Biochemist: The target is a putative mitomycin resistance protein from bacteria: MNPSKVTRSQVRKLTDLPNIGKAVARDLNLIGISMPEQIAGRCPLEMYRDLCEMTDIIQDPCVIDVFMSVTSFMSGNDAQPWWHFTAERKRLLAGASRHRRARTEDA

The starting binder is a nanobody: QLQLVESGGGLVQAGGSLRLSCTASGSIYVMGWFRQGPGKEREFVAVINTRKGKTYYVDSVKGRFTISRDNAKNTLYLQMNSLKSEDTAVYYCAAIVGYSDEPFYWGKGTRVTVSS

Modelled complex:
Amino acid sequence: MNPSKVTRSQVRKLTDLPNIGKAVARDLNLIGISMPEQIAGRCPLEMYRDLCEMTDIIQDPCVIDVFMSVTSFMSGNDAQPWWHFTAERKRLLAGASRHRRARTEDA
Amino acid sequence: QLQLVESGGGLVQAGGSLRLSCTASGSIYVMGWFRQGPGKEREFVAVINTRKGKTYYVDSVKGRFTISRDNAKNTLYLQMNSLKSEDTAVYYCAAIVGYSDEPFYWGKGTRVTVSS
């Protein structure tokens, strides 16, 4: 749903969430999420990794931005467009890449 | 190109059991079941990744339905126990192959009717 149209008291299904259409709702199903309440307290990076692992696909990194937007909303924050989270996602991935590279080179 | 053929649907009394089958025309290891009840949207039921050993179920079927796969026959199963009238739906096999906007391939469906 367009974030500007989201009303917290009206959220009952996944597609009522900000930035969630039918395609992303199906992706959430693949990682065991069928109701909005199941997103509360989840980590967006873990959700992304679970989706990549479940599908055996390296998903578009913007999927992390979408997951950040819905976890933020479920924690009580206002609905926001997914692209508001892109800078934070890039910082998180840059940190993870440095850690992964260091462990690989130790081998 | 990928073909999915469901079977095993039918009429069953509440509390009864059915086993659905889905045969895929290719080697697929991420597959699932969706269903569409009368006047409802298609909803998730279960998914399996046999390579990773992972399964997920919608909460309403946990403990009653079991998804499994016979890799040798490339056949997906859904064992449905303790059936309820709200389980009445057309059940669709799905294969998750990919990437892109529509990663799901669908069968034609098999009808399950649960009478009280």
């Amino acid at each position: 749903m367009n974030p500007s149209k989201v009303t917290r008291s009206q959220v009952r299904k996944l597609t009522d969430l900000p930035n969630i259409g039918k395609a992303v709702a199906r992706d959430l199903n693949l990682i065991g999420i069928s109701m909005p309440e199941q997103i509360a307290g989840r980590c967006p990076l873990e959700m992304y990794r679970d989706l990549c692992e479940m599908t055996d696909i390296i998903q578009d990194p913007c999927v992390i931005d979408v997951f950040m937007s819905v976890t933020s909303f479920m924690s009580g924050n206002d609905a926001q467009p997914w692209w508001h989270f892109t800078a934070e996602r890039k910082r998180l991935l840059a940190g993870a890449s440095r850690h992964r590279r260091a462990r690989t080179e130790d081998a | 190109q990928l073909q999915l053929v469901e079977s095993g649907g039918g009429l069953v009394q509440a509390g009864g059991s059915l086993r659905l089958s889905c045969t895929a025309s290719g080697s697929i290891y991420v597959m699932g079941w969706f269903r569409q009840g009368p006047g409802k949207e298609r909803e998730f039921v279960a998914v399996i990744n046999t390579r990773k050993g992972k399964t997920y179920y919608v909460d309403s079927v946990k403990g009653r339905f079991t998804i499994s796969r016979d890799n040798a026959k490339n056949t997906l199963y859904l064992q449905m126990n303790s059936l309820k009238s709200e389980d009445t739906a057309v059940y669709y096999c799905a294969a998750i192959v990919g990437y892109s906007d529509e990663p799901f391939y669908w069968g034609k469906g098999t009808r399950v009717t649960v009478s009280s």

Both are numbered sequentially, with no antibody scheme. Where do they meet?

Structural biologist: At a largely helical patch of the target, where nonpolar L30, I31 and M54 lie among charged residues such as R26, E53 and D56. The structures and binding outcomes here are all computed, not measured.

Biochemist: Does Y56R leave the binder's predicted affinity intact?

Structural biologist: No, predicted affinity drops sharply. Binder Y56 lies against target L30, I31, G32 and M54, whereas the arginine variant cannot be placed reliably. A charge probably suits that nonpolar surface poorly. Tyrosine stays.

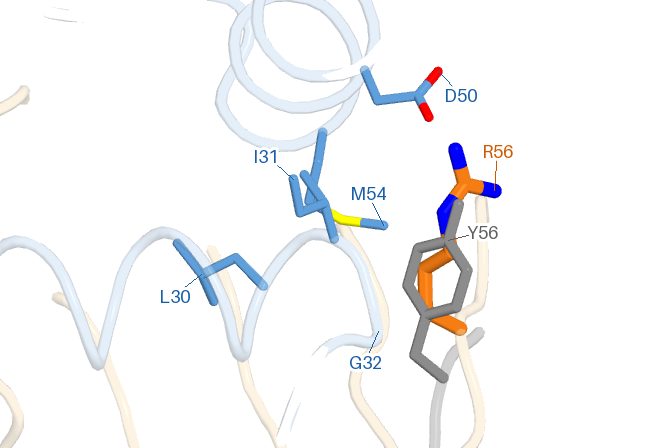
Binder Y56R near target L30, I31, G32 and M54, with the old side chain gray, the new one orange and target residues blue. The close-ups each come from a single predicted structure, whose polar contacts are dashed; the discussion ignores those that don't recur across predictions.

Biochemist: Quick sanity check on D101R: gain, loss, or wash?

Structural biologist: A predicted gain. Binder D101 has no lasting contact, while R101 forms a salt bridge with target D27, so the charge reversal plausibly helps. Binder V30 also settles against target M54 and T55, and binder N49 takes over from binder Y29 in hydrogen bonding to target D56. This variant becomes the working design.

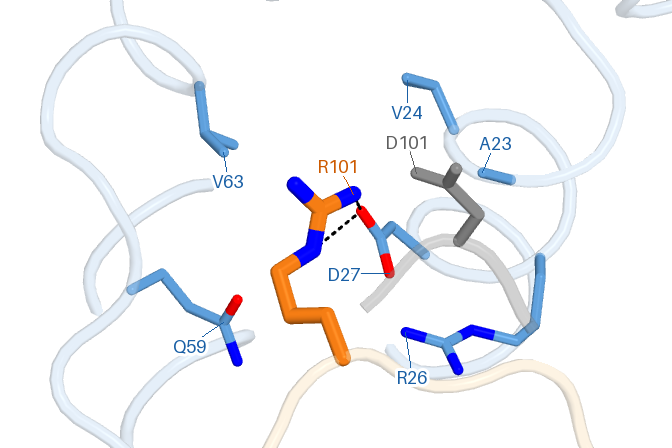
Binder D101R near target R26 and D27, with the old binder overlaid on the new pose.

Biochemist: Can N49L be regarded as beneficial for engaging the target?

Structural biologist: No, it is predicted to be highly detrimental. Binder N49 rests on target M54 and hydrogen bonds to its backbone and to target D56. Leucine's side chain can make neither bond, which may be why no dependable pose emerges. Asparagine stays.

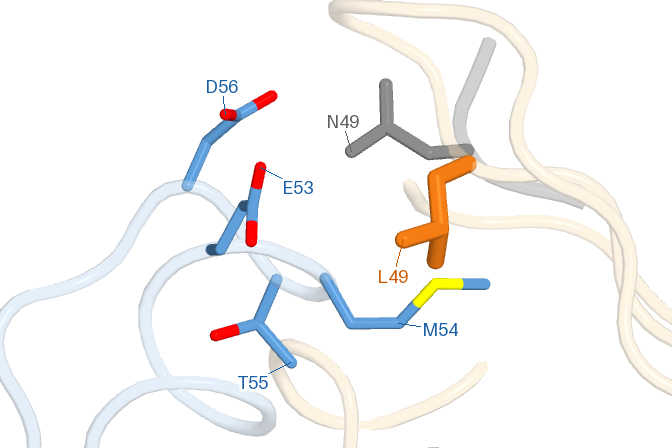
Binder N49L near target M54 and D56, with the variant overlaid on the earlier pose.

Biochemist: Does affinity hold up with E102Y?

Structural biologist: No, modelled affinity drops. Binder E102 grazes target R26, and tyrosine only grazes target A23. Binder V30 loses its contact with target T55, but these small shifts offer no clear explanation. Glutamate is retained.

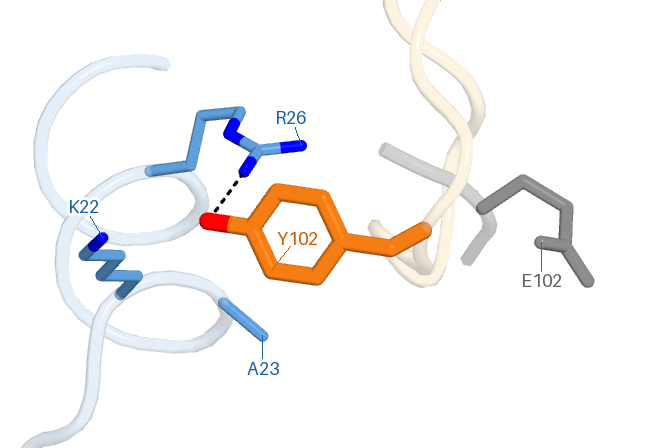
Binder E102Y near target A23 and R26, with the old binder overlaid on the new pose.

Biochemist: Is S100G a gain, a loss, or a wash?

Structural biologist: A predicted wash. Binder S100 skims target I57, and glycine skims target R26 and I57, so the side chain seems to contribute little. Binder V30 again leaves target T55, here without evident cost. Serine stays.

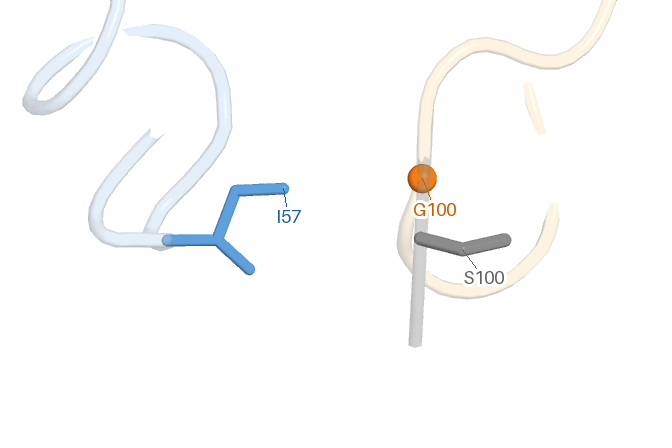
Binder S100G beside target I57.

Biochemist: Would Y29H count as beneficial for binding?

Structural biologist: Yes, it is predicted to be beneficial. Binder Y29 lightly brushes target T55 and D56, and histidine brushes only T55. Meanwhile, binder K52 gains a hydrogen bond to the backbone of target E53, so the smaller ring may help indirectly. H29 joins the working design.

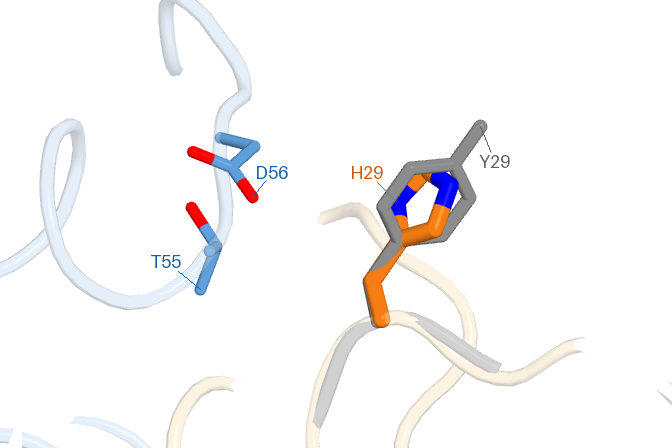
Binder Y29H beside target T55 and D56.

Biochemist: Does Y56H leave affinity intact?

Structural biologist: No, computed affinity falls. Binder H56 keeps target I31 and G32 and hydrogen bonds to target D50, but gives up target L30 and M54. Binder K54 gains salt bridges to target D50 and E53, while binder K52 loses its backbone bond. The new polar contacts apparently cannot repay those losses, and tyrosine stays.

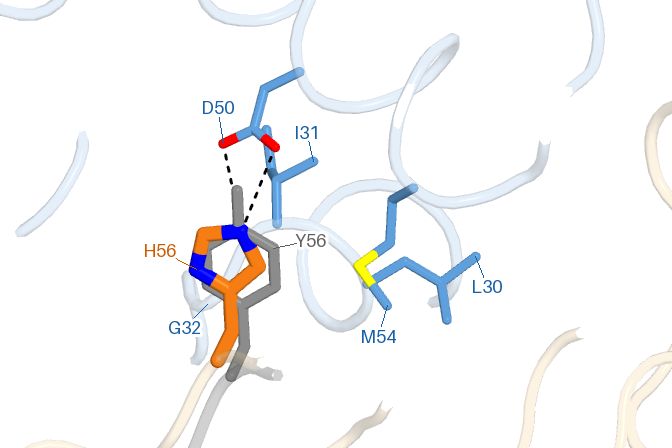
Binder Y56H among target L30, I31, G32, D50 and M54.

Biochemist: Quick check on N49Y: gain, loss, or wash?

Structural biologist: A large predicted loss. The variant has no trustworthy pose, so its contacts are unknown. A bulky ring probably cannot reproduce asparagine's close hydrogen bonding to target M54 and D56. The binder keeps N49.

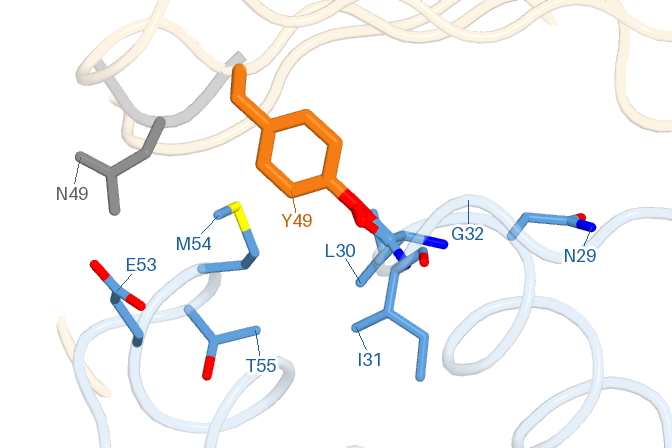
Binder N49Y with target L30, I31, E53 and M54.

Biochemist: Can S100K be considered beneficial?

Structural biologist: No, it is predicted to be inconsequential. In the working design, S100 has only glancing contact with target D27 and Q59, and lysine finds no stable partner for its charge. Serine remains.

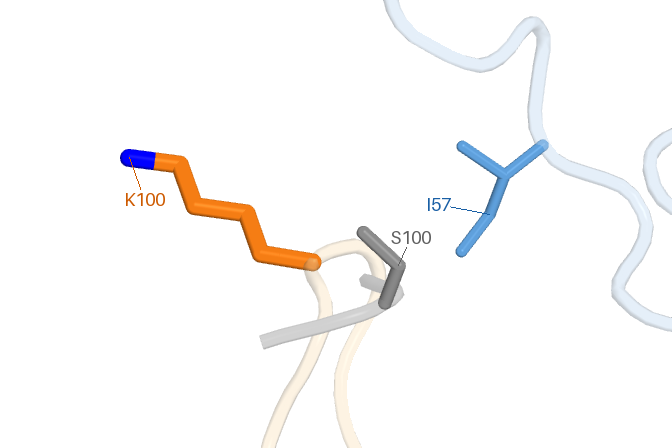
Binder S100K near target I57, with the old binder overlaid on the new pose.

Biochemist: Is affinity preserved with Y99E?

Structural biologist: Yes, predicted affinity is intact. Binder Y99 leans on target I57, which glutamate hardly reaches. Binder K52 loses its backbone bond, but binder R101 regains its intermittent salt bridge to target D27. These changes may cancel, and the substitution is not carried forward.

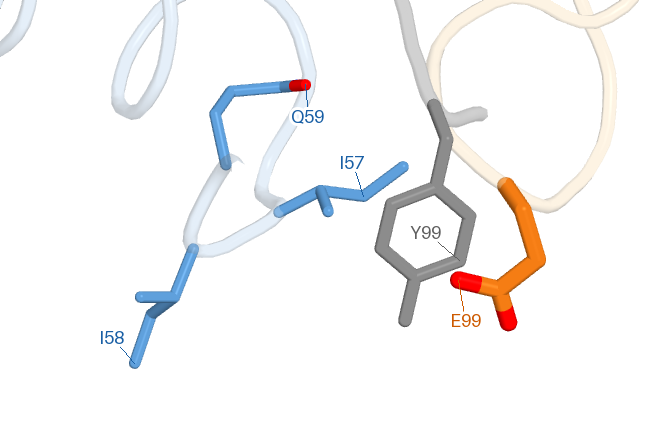
Binder Y99E near target I57, I58 and Q59.

Biochemist: And S100N: gain, loss, or wash?

Structural biologist: A wash, as modelled. Serine's faint contacts with target D27 and Q59 vanish, and asparagine makes no lasting ones. The bridge from binder R101 to target D27 appears here too, without evident benefit. The working design is unchanged.

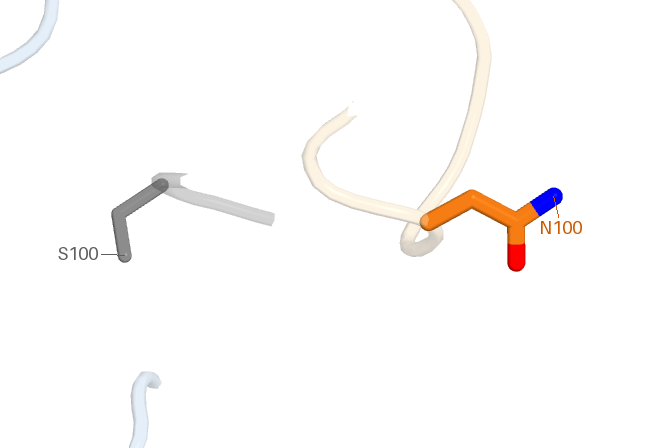
Binder S100N, with the old binder overlaid on the new pose and no target residue close enough to draw.

Biochemist: Is Y56F beneficial for engaging the target?

Structural biologist: No, it is predicted to be strongly detrimental. Binder F56 retains target I31, G32 and M54 but trades target L30 for D50. Binder K54 comes against target E53, and binder K52 loses its bond to that residue's backbone. Tyrosine's hydroxyl may help position the ring, though the contacts do not fully explain so large a drop. Tyrosine stays.

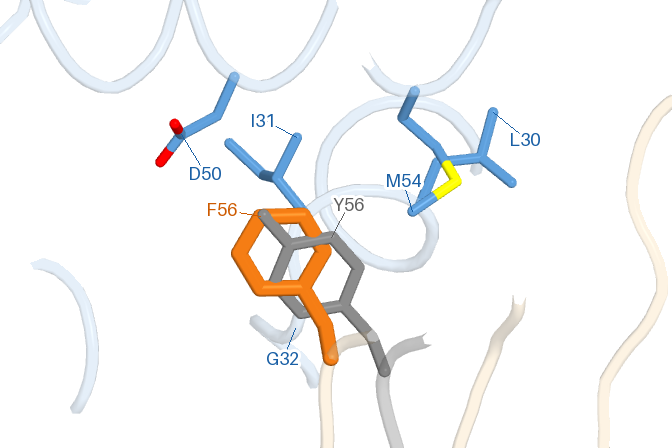
Binder Y56F among target L30, I31, G32, D50 and M54.

Biochemist: Does N49R leave the binder's affinity intact?

Structural biologist: No, expected affinity falls steeply. Binder R49 still touches target M54, forms a salt bridge with target D56 and bonds to the backbone of target E53. However, the bond to the M54 backbone goes, and binder K52 loses its own E53 bond and D56 salt bridge. The long arginine seems to take its neighbour's partners. Asparagine is kept.

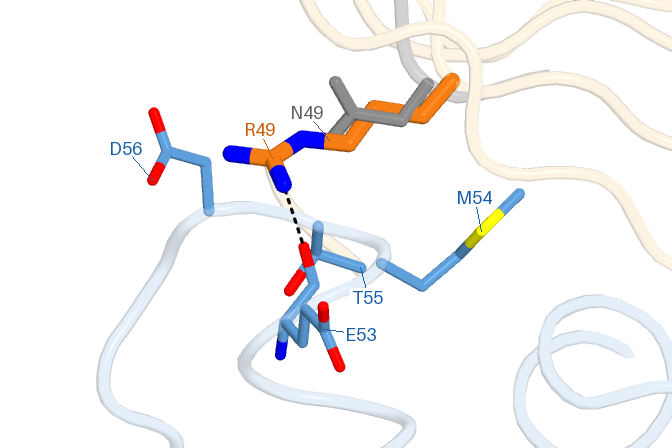
Binder N49R beside target E53, M54, T55 and D56.

Biochemist: Quick sanity check on F104E: gain, loss, or wash?

Structural biologist: A predicted loss. Binder F104 sits against target R26 and L30, while glutamate holds on to neither, despite the arginine's opposite charge. That spot appears to need the ring's broad surface, so phenylalanine stays.

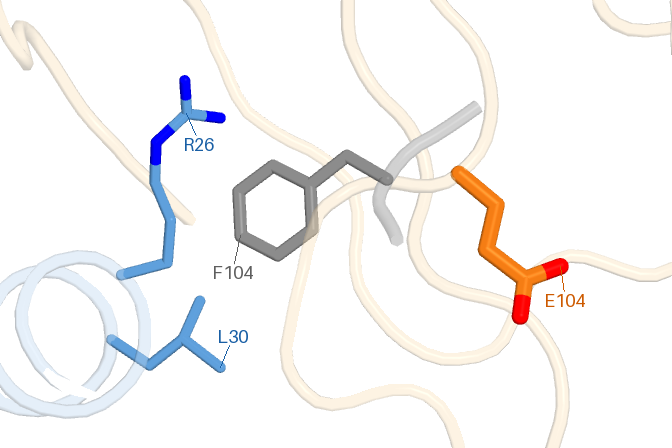
Binder F104E beside target R26 and L30.

Biochemist: Can K54I be regarded as beneficial?

Structural biologist: Yes, a benefit is predicted. In the working design, binder K54 rests on target M54 and lacks its initial salt bridge to target E53. Isoleucine fits against both residues, suggesting that a branched nonpolar side chain covers this surface better. I54 enters the working design.

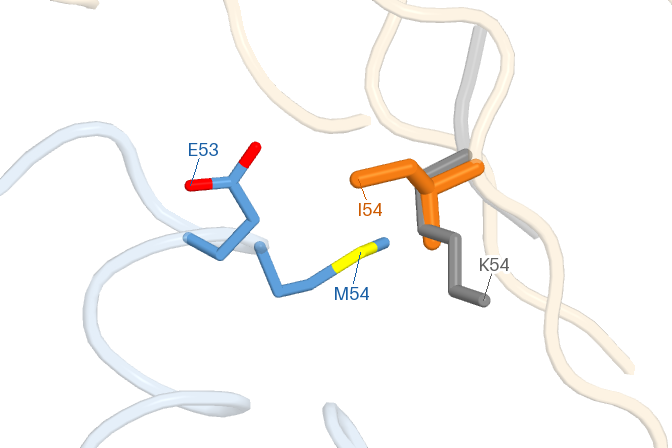
Binder K54I beside target E53 and M54.

Biochemist: Does P103D leave affinity intact?

Structural biologist: Yes, computed affinity is about the same. Binder P103 just brushes target R26, and aspartate makes no persistent contact, so there seems little to lose. Proline is retained.

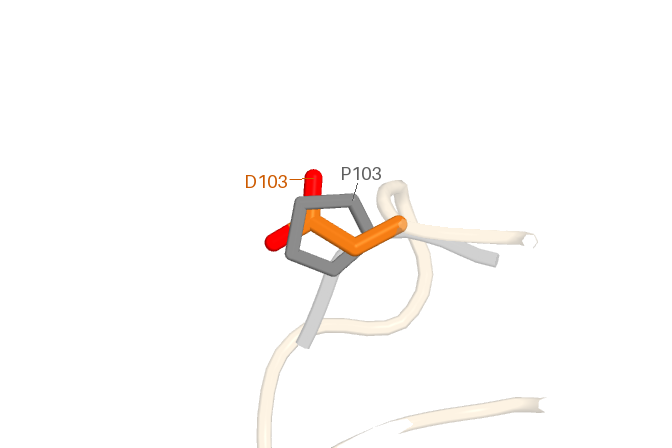
Binder P103D, with no target residue close enough to draw.

Biochemist: Which design comes out best overall?

Structural biologist: The one carrying Y29H+K54I+D101R, which has a confidently modelled interface and is predicted to bind far better than the start: QLQLVESGGGLVQAGGSLRLSCTASGSIHVMGWFRQGPGKEREFVAVINTRKGITYYVDSVKGRFTISRDNAKNTLYLQMNSLKSEDTAVYYCAAIVGYSREPFYWGKGTRVTVSS

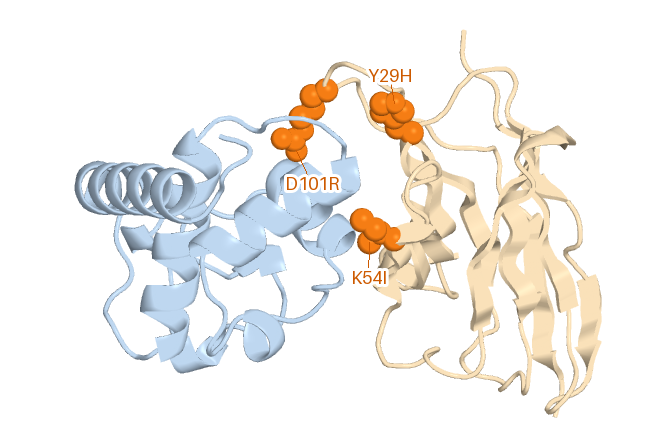
The whole final complex, with the target pale blue, the binder pale orange and the side chains from Y29H+K54I+D101R as orange spheres.

Biochemist: So what does this target want from a binder?

Structural biologist: The predictions favor nonpolar cover for target L30 and M54. Binder V47 and Y56 reach both, binder V30 and I54 cover M54, and binder I96 and F104 cover L30, with binder F44 alongside on target N29 and G32. Polar links surround this core: binder N49 and K52 bond to the target's backbone and engage its D56, and binder E41 pairs with target K13.

On the binder, they favor tyrosine at 56, compact, hydrogen-bonding asparagine at 49, isoleucine over lysine at 54, and a ring over an acid at 104. They also prefer H29 and R101, although neither makes a firm contact in the final complex. Binder positions 99, 100 and 103 tolerate the substitutions tried. The things to avoid are tyrosine at 102, replacing Y56 even with a similar ring, and adding a salt bridge at the expense of backbone hydrogen bonds or core packing.